# Fitting a Nanobody to the Helices and Strand Edge of an Aldolase

How does a protein grip a surface made largely of small or polar side chains? That is the problem posed by this site on ketohydroxyglutarate aldolase from Cyanobacteriota. Its helices offer modest nonpolar patches among serines, glutamines and carboxylates, and a neighboring strand offers backbone hydrogen bonds. A binder has to cover those patches while compensating every polar group it takes away from water.

The effects on binding that follow, like the structures behind them, are a prediction model's presumably sensible guesses, and none has been measured.

Here is the target, possibly one domain of the enzyme: MDKVKVNITIDDAHLEQIDQVTEALKSAGLEVEQTLSTLGIVTGSIASDKLSSLSEVAGVDSVESDKPIQLSPPDSDVQ

And here is our starting nanobody: QVQLQESGGGLVQAGGSLRLSCAASGRTSSIVTMGWYRQAPGKEREFVATIGKSGITIYADSVKGRFTISRDNAKNTVYLQMNSLKPEDTAVYYCAAKEIVGEPSGYIKVSGPYWGQGTQVTVSS

A model of the two together, with the target as the first chain:
């Protein structure tokens, strides 16, 4: 299981609650490296199969990986 | 196209309680968060509370301990239980939803919020 580095952008409405957002991100599996509260950015690493769970956290506007995720279409065609 | 329908607003005395509801309909499968914002006359719209798909909640400091957000997973409906209401809670309360959009390589974007029409809450002294 490979981990990916991510940059997470926090919406302006939740900046004052960035500590709550960061704790929610950790609960979703994020290993937090930095919280850049002035910029509204949280950086860290997460298992690649949990990447989408970060978008379910209140206050998240985007999740960006440092590297392009290799495209891997679903394997439904082989069934 | 998500449609949001609020209900439960009204007039209440200070110290009282109200329960707001917001039902989402239309394309609800991509909704990742729902929440409540409010706008008092002459002020900017401000965040009140948000609940994520997993049930994790975030509250504005001004309402923490008095308001509780919850959701009914089966109905795509969120609620705001408002206790110990104060005159400064008087505002139009808007339901908001955000949805996940696309997943190009290395990027997940959350779009919105989509807004309801609002419901008036008036707290009298």
């Amino acid at each position: 299981m490979d981990k990916v580095k991510v940059n997470i952008t926090i919406d302006d409405a939740h900046l004052e609650q960035i500590d709550q957002v960061t704790e929610a991100l950790k609960s979703a599996g994020l290993e937090v490296e930095q919280t850049l509260s002035t910029l509204g950015i949280v950086t860290g690493s997460i298992a690649s199969d949990k990447l989408s769970s970060l978008s379910e956290v209140a206050g998240v506007d985007s999740v960006e990986s440092d590297k392009p995720i290799q495209l891997s279409p679903p394997d439904s065609d082989v069934q | 196209q998500v449609q949001l329908q609020e209900s439960g607003g009204g007039l209440v005395q200070a110290g009282g309680s109200l329960r707001l509801s917001c039902a989402a309909s239309g394309r609800t499968s991509s909704i990742v968060t729902m929440g409540w914002y409010r706008q008092a006359p002459g002020k900017e719209r401000e965040f009140v509370a948000t609940i994520g798909k997993s049930g994790i909640t975030i509250y504005a400091d001004s309402v923490k301990g008095r308001f509780t957000i919850s959701r009914d997973n089966a109905k795509n409906t969120v609620y705001l239980q408002m206790n110990s209401l104060k005159p400064e809670d008087t505002a139009v309360y808007y339901c908001a939803a955000k949805e996940i959009v696309g997943e190009p390589s290395g990027y997940i974007k959350v779009s919105g919020p989509y807004w309801g029409q609002g419901t008036q809450v008036t707290v009298s002294s």

We number sequentially along each chain, without an antibody numbering scheme. The nanobody's CDR2 loop and nearby framework lie against the target's helices, while CDR3 runs along the strand. Each variant is made from the running best, which at first is the starting design.

## 1. S105G/I108V

We begin in CDR3, where Ser105 rests against the target's Pro68 and Ile108 shares a backbone hydrogen bond with its Val63. With both side chains shortened, predicted affinity hardly moves, and the running best stays.

Gly105 now bonds to the backbone of target Ile69, while Val108 keeps its bond and also touches Ile69. The gains may simply offset the lost contact.

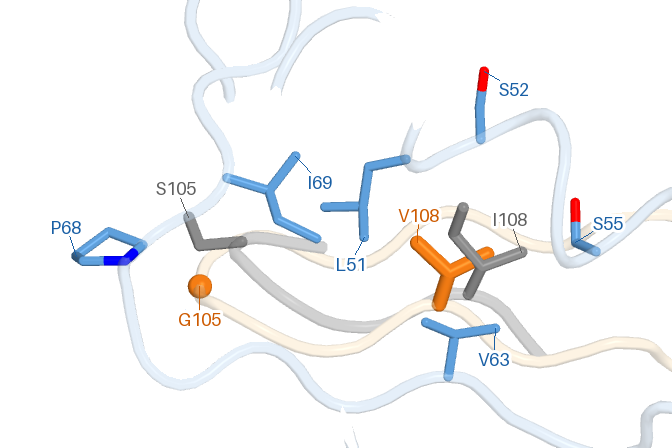
S105G/I108V, with old side chains gray, new ones orange, and target residues including Val63, Pro68 and Ile69 blue. Only one of the repeated predictions is pictured each time, with dashes for its possible hydrogen bonds; some don't hold up in repeat predictions, and the text doesn't count them.

## 2. I58T/Y59H

In CDR2, Ile58 sits among the target's His14, Gln17, Gln20, Val21 and Ala58, and the backbone of binder Tyr59 bonds to that same Gln20. This pair of mutations is predicted to diminish binding greatly.

The variant cannot be placed reliably, so we have no new contacts to read. Threonine may bring a hydroxyl where hydrocarbon fits better, though the histidine could contribute.

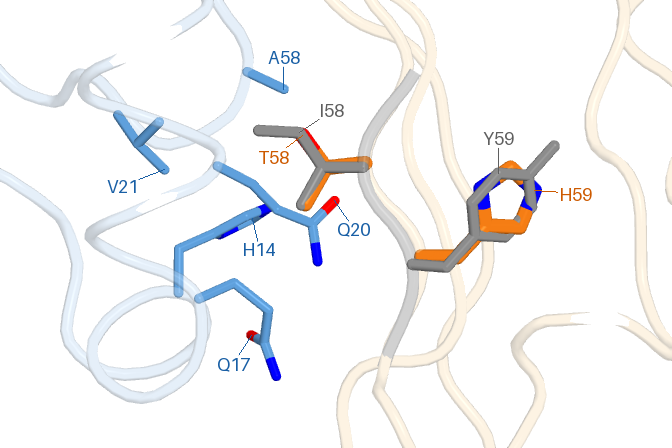
I58T/Y59H laid onto the earlier design's pose, beside target His14, Gln17, Gln20, Val21 and Ala58.

## 3. I56M/G106L

Binder Ile56 touches Ala24 on a target helix, and Gly106 pairs with the backbone of target Ser65. Replacing them is predicted to be harmless, but no help.

Met56 still covers the alanine, whereas Leu106 only grazes the serine. One aliphatic group seems to do much the same job as another at position 56.

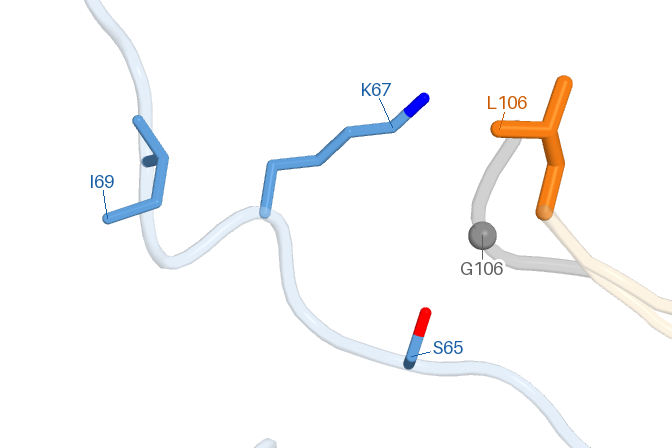
G106L near target Ser65, Lys67 and Ile69.

## 4. I58L/G106A

Now Ile58, nestled beside target Val21 and Ala58, becomes its isomer, and Gly106, the backbone partner of target Ser65, gains a methyl group. Predicted affinity falls.

The binding geometry is uncertain. Since position 106 has just accommodated a larger residue, suspicion rests on Leu58, which is as greasy as isoleucine but branches at a different carbon.

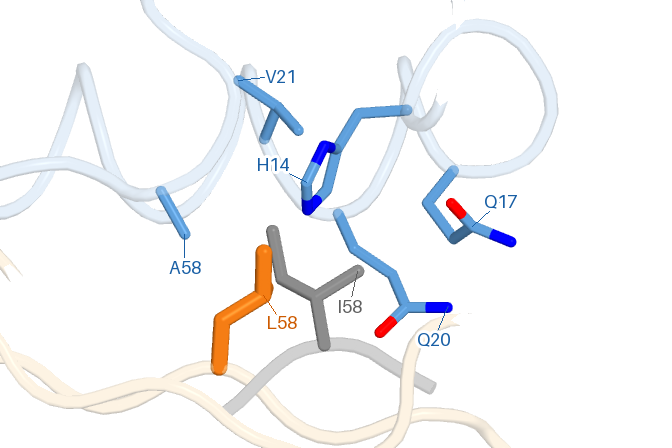
I58L among target His14, Gln17, Gln20, Val21 and Ala58.

## 5. I58F/V110G

Here a ring replaces Ile58 in that same niche. The binder also gives up the side chain of Val110, which touches target Ser55 and Asp61 and pairs with the latter's backbone. The combination is expected to reduce affinity severely.

No dependable arrangement emerges. Phenylalanine may crowd the niche, while glycine may loosen the strand pairing, and either could be enough.

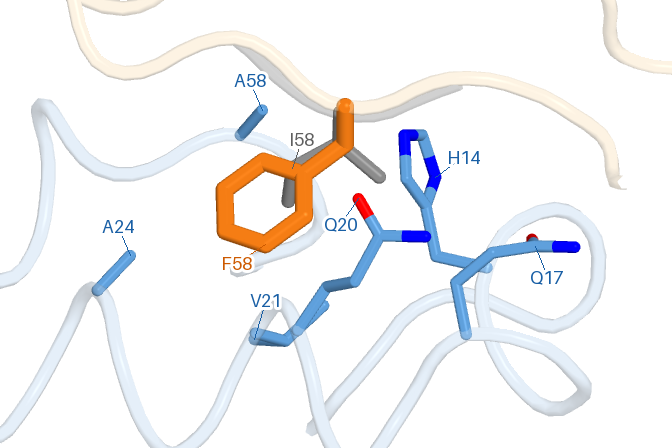
I58F superimposed on the earlier design's pose, with target residues including His14, Val21, Ala24 and Ala58.

## 6. K53I/I58H

Binder Lys53 leans on target Glu56, and Ile58 occupies its niche by target His14 and Val21. When both are mutated, predicted affinity falls steeply.

The contacts are unresolved. A flat, polar imidazole is plausibly a poor substitute for isoleucine, and removing a positive charge near a glutamate may add to the cost.

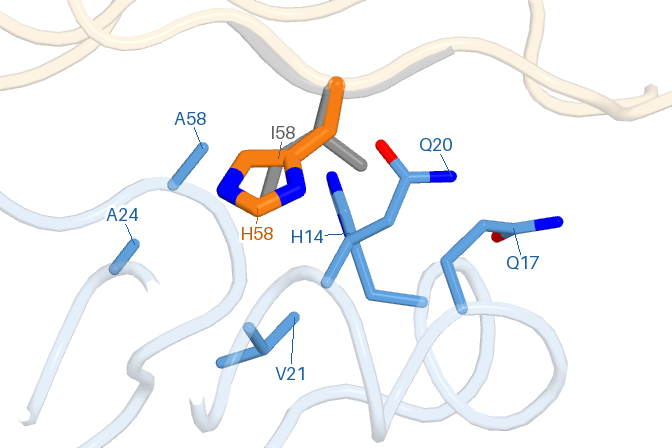
I58H overlaid on the earlier design's pose, near target His14, Gln20, Val21 and Ala58.

## 7. I56L/G106D

We return to Ile56, over target Ala24, and Gly106, bonded to target Ser65. Leucine and aspartate leave predicted affinity about level.

Both interactions survive, and binder Lys53 gains a backbone bond with target Glu56. Position 106 probably tolerates a charge because it binds through its main chain.

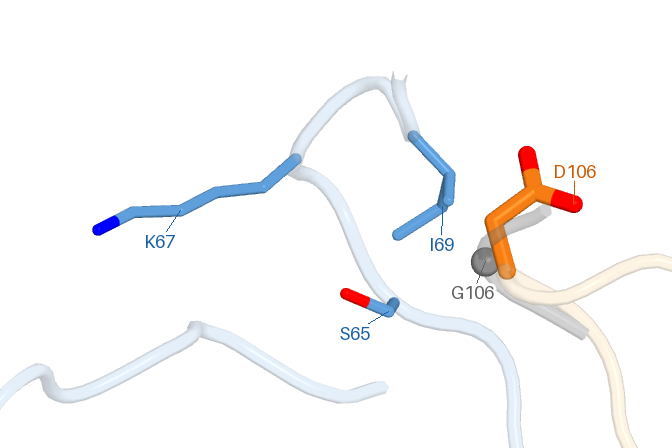
G106D beside target Ser65, Lys67 and Ile69.

## 8. I56L/G106L

What if those same residues, the partners of target Ala24 and Ser65, both become leucine? The change is expected to make little difference to affinity.

Leu56 keeps the alanine contact. Leu106 bonds to the serine and reaches target Lys67 and Pro68, and binder Lys53 again gains its backbone bond. Meanwhile Tyr107 loses touch with target Ser62, so the loop may be trading one contact for others.

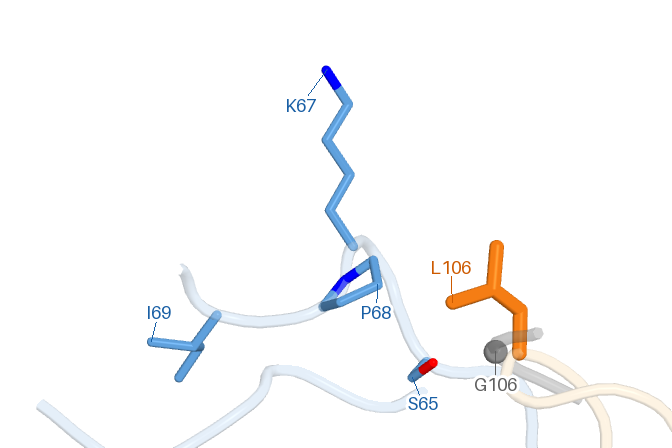
G106L with target Ser65, Lys67, Pro68 and Ile69.

## 9. K53R/G106F

Lys53, against target Glu56, becomes arginine, and Gly106, paired with target Ser65, becomes phenylalanine. Predicted binding is essentially unchanged, so the starting design remains the running best.

Yet Arg53 makes a salt bridge to the glutamate, and Phe106 keeps its bond while covering target Asp66, Lys67 and Pro68. Binder Pro104 and Ser105 also engage target Leu71 and Ile69. These added contacts do not explain the flat result.

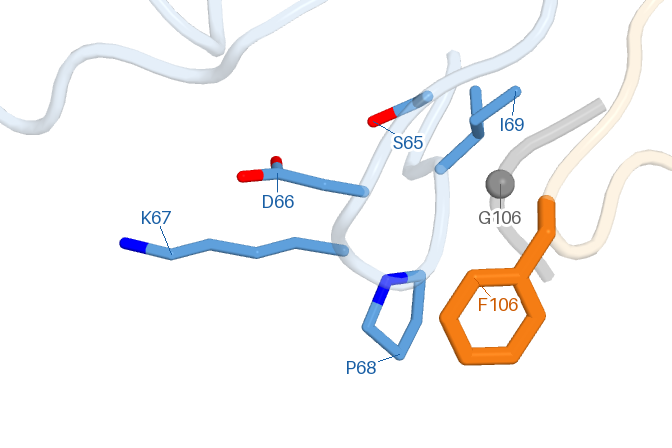
G106F alongside the target stretch from Ser65 to Ile69.

## 10. I56F/P104T

Ile56 touches target Ala24, while Pro104 in CDR3 has no consistent partner. With these mutations predicted affinity rises, and we carry both forward in a new running best.

Phe56 spans target Ala24 and Ser27, and Thr104 still makes no steady contact. Elsewhere, binder Lys98 gains a hydrogen bond to the backbone of target Val60, and Gly106 adds one to target Ser65. A broad ring lying over small helix residues is an attractive explanation, although removing proline could also help CDR3 settle.

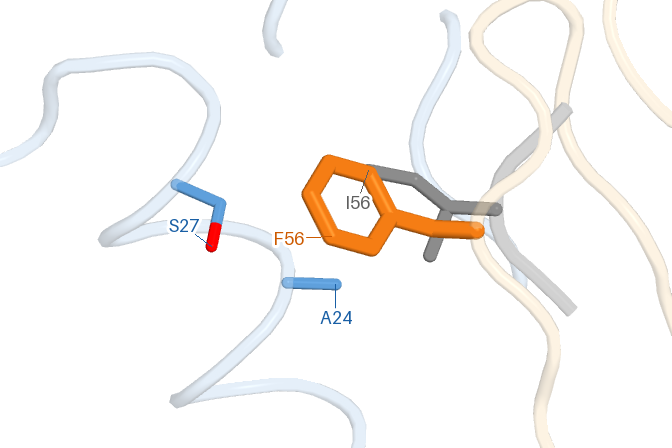
I56F next to target Ala24 and Ser27.

## 11. G52A/V110T

Binder Gly52 just brushes target Glu56, and Val110 lies against target Ser55 and Asp61. Both mutations are chemically modest. Together they are predicted to be very harmful.

Ala52 presses on the glutamate, and Thr110 keeps its backbone pairing but exchanges packing for hydrogen bonds to the main chain of target Val60 and Asp61. Binder Phe47 and Lys53 lose contact with target Ala13 and Glu56, respectively, and Gly106 loses its added bond. Perhaps the new methyl displaces CDR2, or the hydroxyl's bonds fail to repay the cost of shedding water.

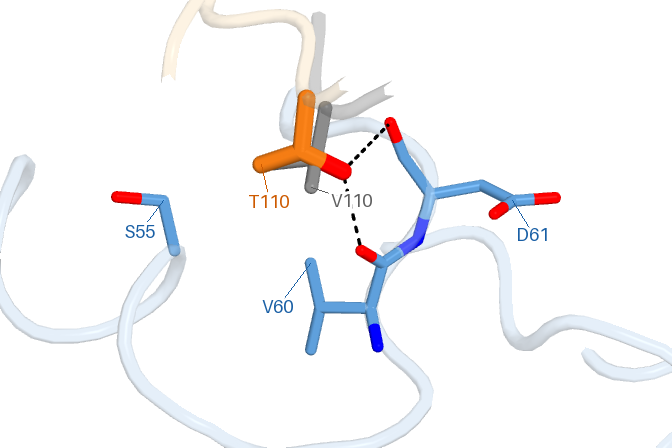
V110T with target Ser55, Val60 and Asp61.

## 12. I100V/I108V

In the running best, Ile100 skims target Ser55, while Ile108 touches target Ser52 and Ser55 and pairs with Val63. Trimming both is predicted to be harmless, and the running best stands.

The valines preserve those contacts, although Phe47 loses target Ala13 and Lys98 loses its bond to target Val60. The deleted carbons apparently contribute little.

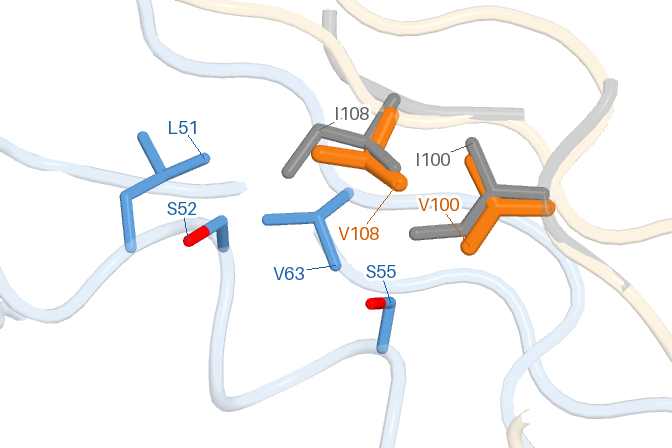
I100V/I108V near target Leu51, Ser52, Ser55 and Val63.

## 13. V32T/Y107T

Val32 in CDR1 meets target Ser55 and Glu56, and Tyr107 lies over target Ser62 and Glu64. With threonine at both positions, predicted affinity holds roughly steady, and neither mutation is kept.

Thr32 retains only its glutamate contact, and Thr107 scarcely reaches the strand. Binder Thr50 loses target Ala58, while Lys53 gains a backbone bond to target Glu56. Despite its size, the tyrosine ring seems dispensable.

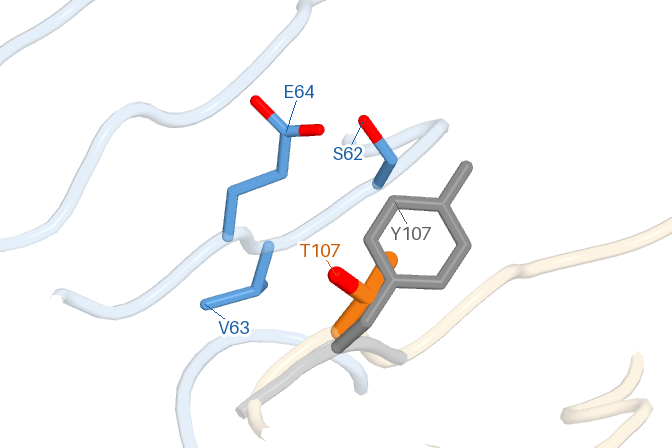
Y107T beside target Ser62, Val63 and Glu64.

## 14. I58T/S105P

Threonine again replaces Ile58 beside target Val21 and Ala58, this time with proline replacing Ser105, which lightly touches target Lys67. Predicted affinity falls sharply.

We get no trustworthy picture of the complex. Proline might distort CDR3, but seeing I58T fare poorly with different companions points toward lost nonpolar packing at position 58.

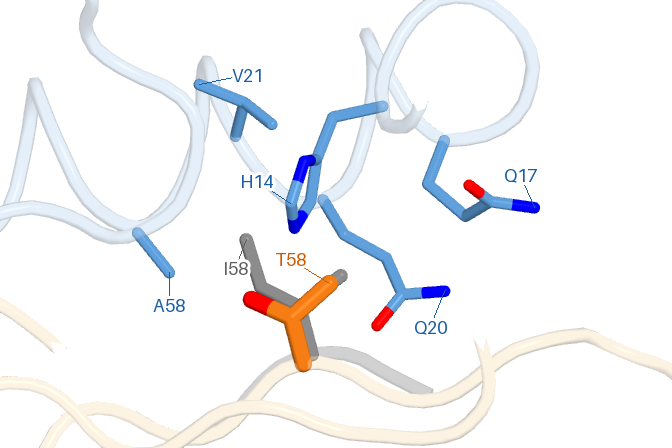
I58T placed on the earlier design's pose, amid target His14, Gln17, Gln20, Val21 and Ala58.

## 15. V32M/K98F

Binder Lys98 forms salt bridges with target Asp11 and Asp61 and bonds to the backbone of Val60. Binder Val32 contacts target Ser55 and Glu56. Mutating both is predicted to diminish binding drastically.

The new contacts cannot be assigned. Phenylalanine would presumably leave the aspartates without their countercharge, although the longer methionine may also interfere.

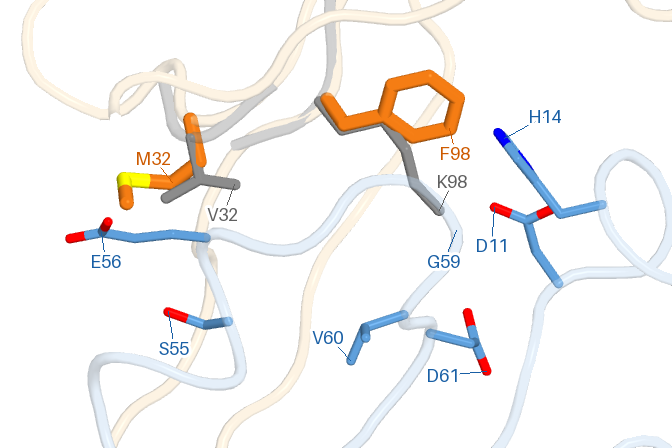
V32M/K98F with target residues including Asp11, Ser55, Glu56 and Asp61.

## 16. G52L/G106D

Next we give side chains to Gly52, at the edge of target Glu56, and Gly106, hydrogen-bonded to target Ser65. This is expected to reduce affinity by a wide margin.

No convincing placement results. Aspartate at 106 is tolerated in variant 7, so the likelier cause is that leucine finds no room at binder position 52.

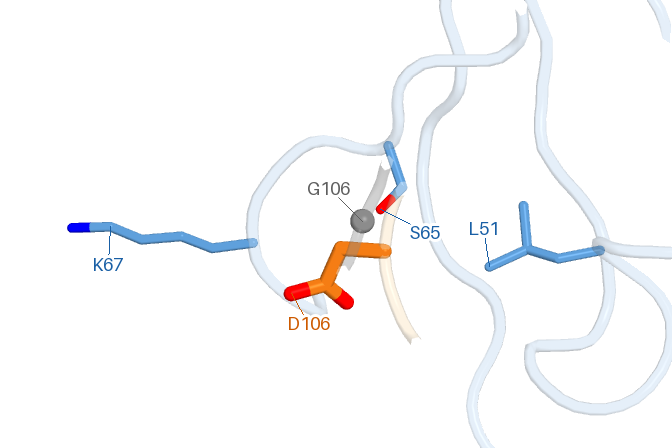
G106D near target Leu51, Ser65 and Lys67.

## 17. G52Y/F56T

Gly52, in glancing contact with target Glu56, acquires a ring, while Phe56 gives up the ring covering target Ala24 and Ser27. Predicted affinity falls far below that of the running best.

With the geometry unsettled, we can only infer why. Crowding at binder position 52 would fit the alanine and leucine variants too, and uncovering the helix may compound it.

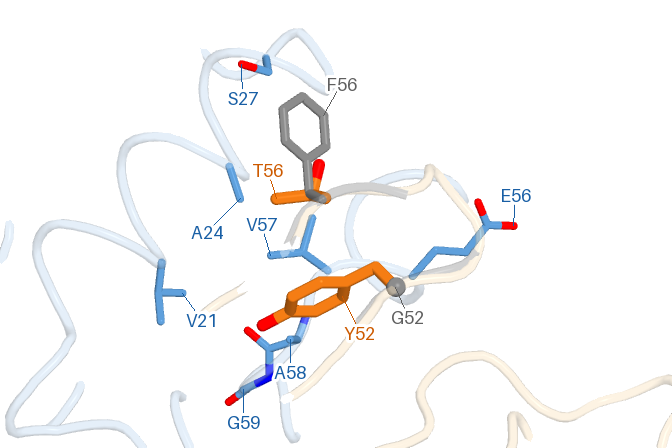
G52Y/F56T mapped onto the earlier design's pose, with target residues including Ala24, Ser27 and Glu56.

## 18. T50S/I108L

Binder Thr50 hydrogen-bonds to target His14 and touches Ala58. Binder Ile108 rests on target Ser52 and Ser55 while pairing with the backbone of Val63. These mutations are predicted to boost binding, and the variant becomes the running best.

Ser50 keeps the histidine bond but lets go of the alanine. Leu108 retains the earlier contacts and adds packing against target Leu51 and Val63. Binder Lys53 gains a backbone bond with target Glu56, while Lys98 loses its bond to target Val60. Leucine's more distant branch point probably suits this hydrophobic patch, though serine may share the credit.

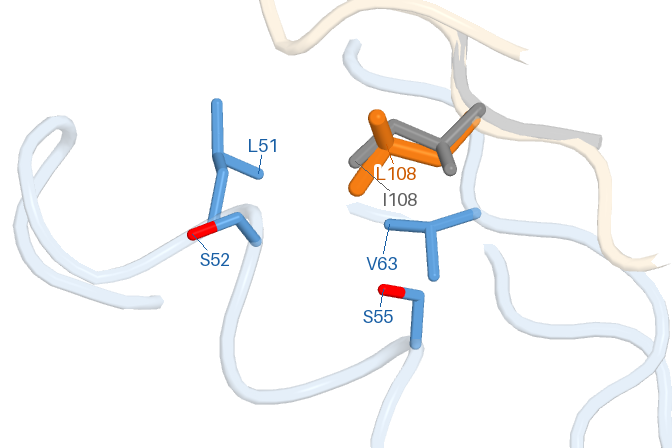
I108L among target Leu51, Ser52, Ser55 and Val63.

## What this target wants from a binder

The best design overall carries T50S/I56F/P104T/I108L, and its predicted affinity is far above that of the start, with moderate confidence in the modelled interface.

Its sequence is: QVQLQESGGGLVQAGGSLRLSCAASGRTSSIVTMGWYRQAPGKEREFVASIGKSGFTIYADSVKGRFTISRDNAKNTVYLQMNSLKPEDTAVYYCAAKEIVGETSGYLKVSGPYWGQGTQVTVSS

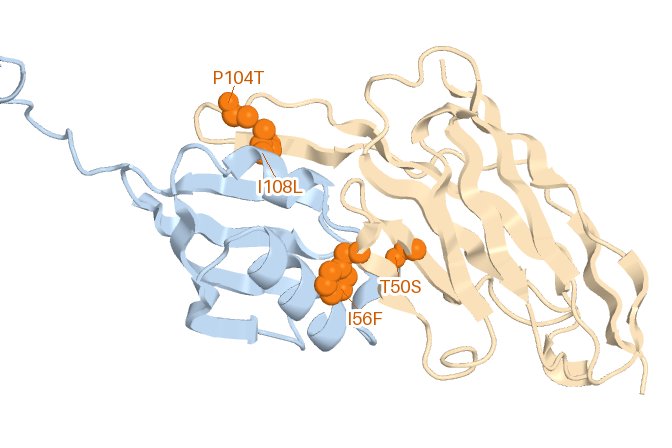
The whole final complex, with the target pale blue, the binder pale orange and the side chains of T50S/I56F/P104T/I108L as orange spheres.

In CDR2, the predictions favor isoleucine at 58, fitted among target His14, Gln17, Gln20, Val21 and Ala58. They favor phenylalanine at 56, which in this design covers target Glu23, Ala24 and Ser27, along with glycine at binder position 52 and a small hydroxyl side chain at 50 to meet target His14.

In CDR3, they favor lysine at 98 to pair with target Asp11 and Asp61, leucine at 108 to reach target Leu51 and Val63, and a nonpolar valine at 110. The backbones of binder positions 106, 108 and 110 fasten the loop to the target's strand. Side chains at 106 and 107 appear much freer to vary, and extra contacts from 106 bring no evident gain.

Because the mutations come in pairs, each assignment remains an inference. Still, the predictions argue against enlarging the binder's Gly52, reshaping Ile58, removing the charge of Lys98, or making Val110 tiny or polar. They favor preserving those residues and the backbone pairing while extending nonpolar contact from positions 56 and 108.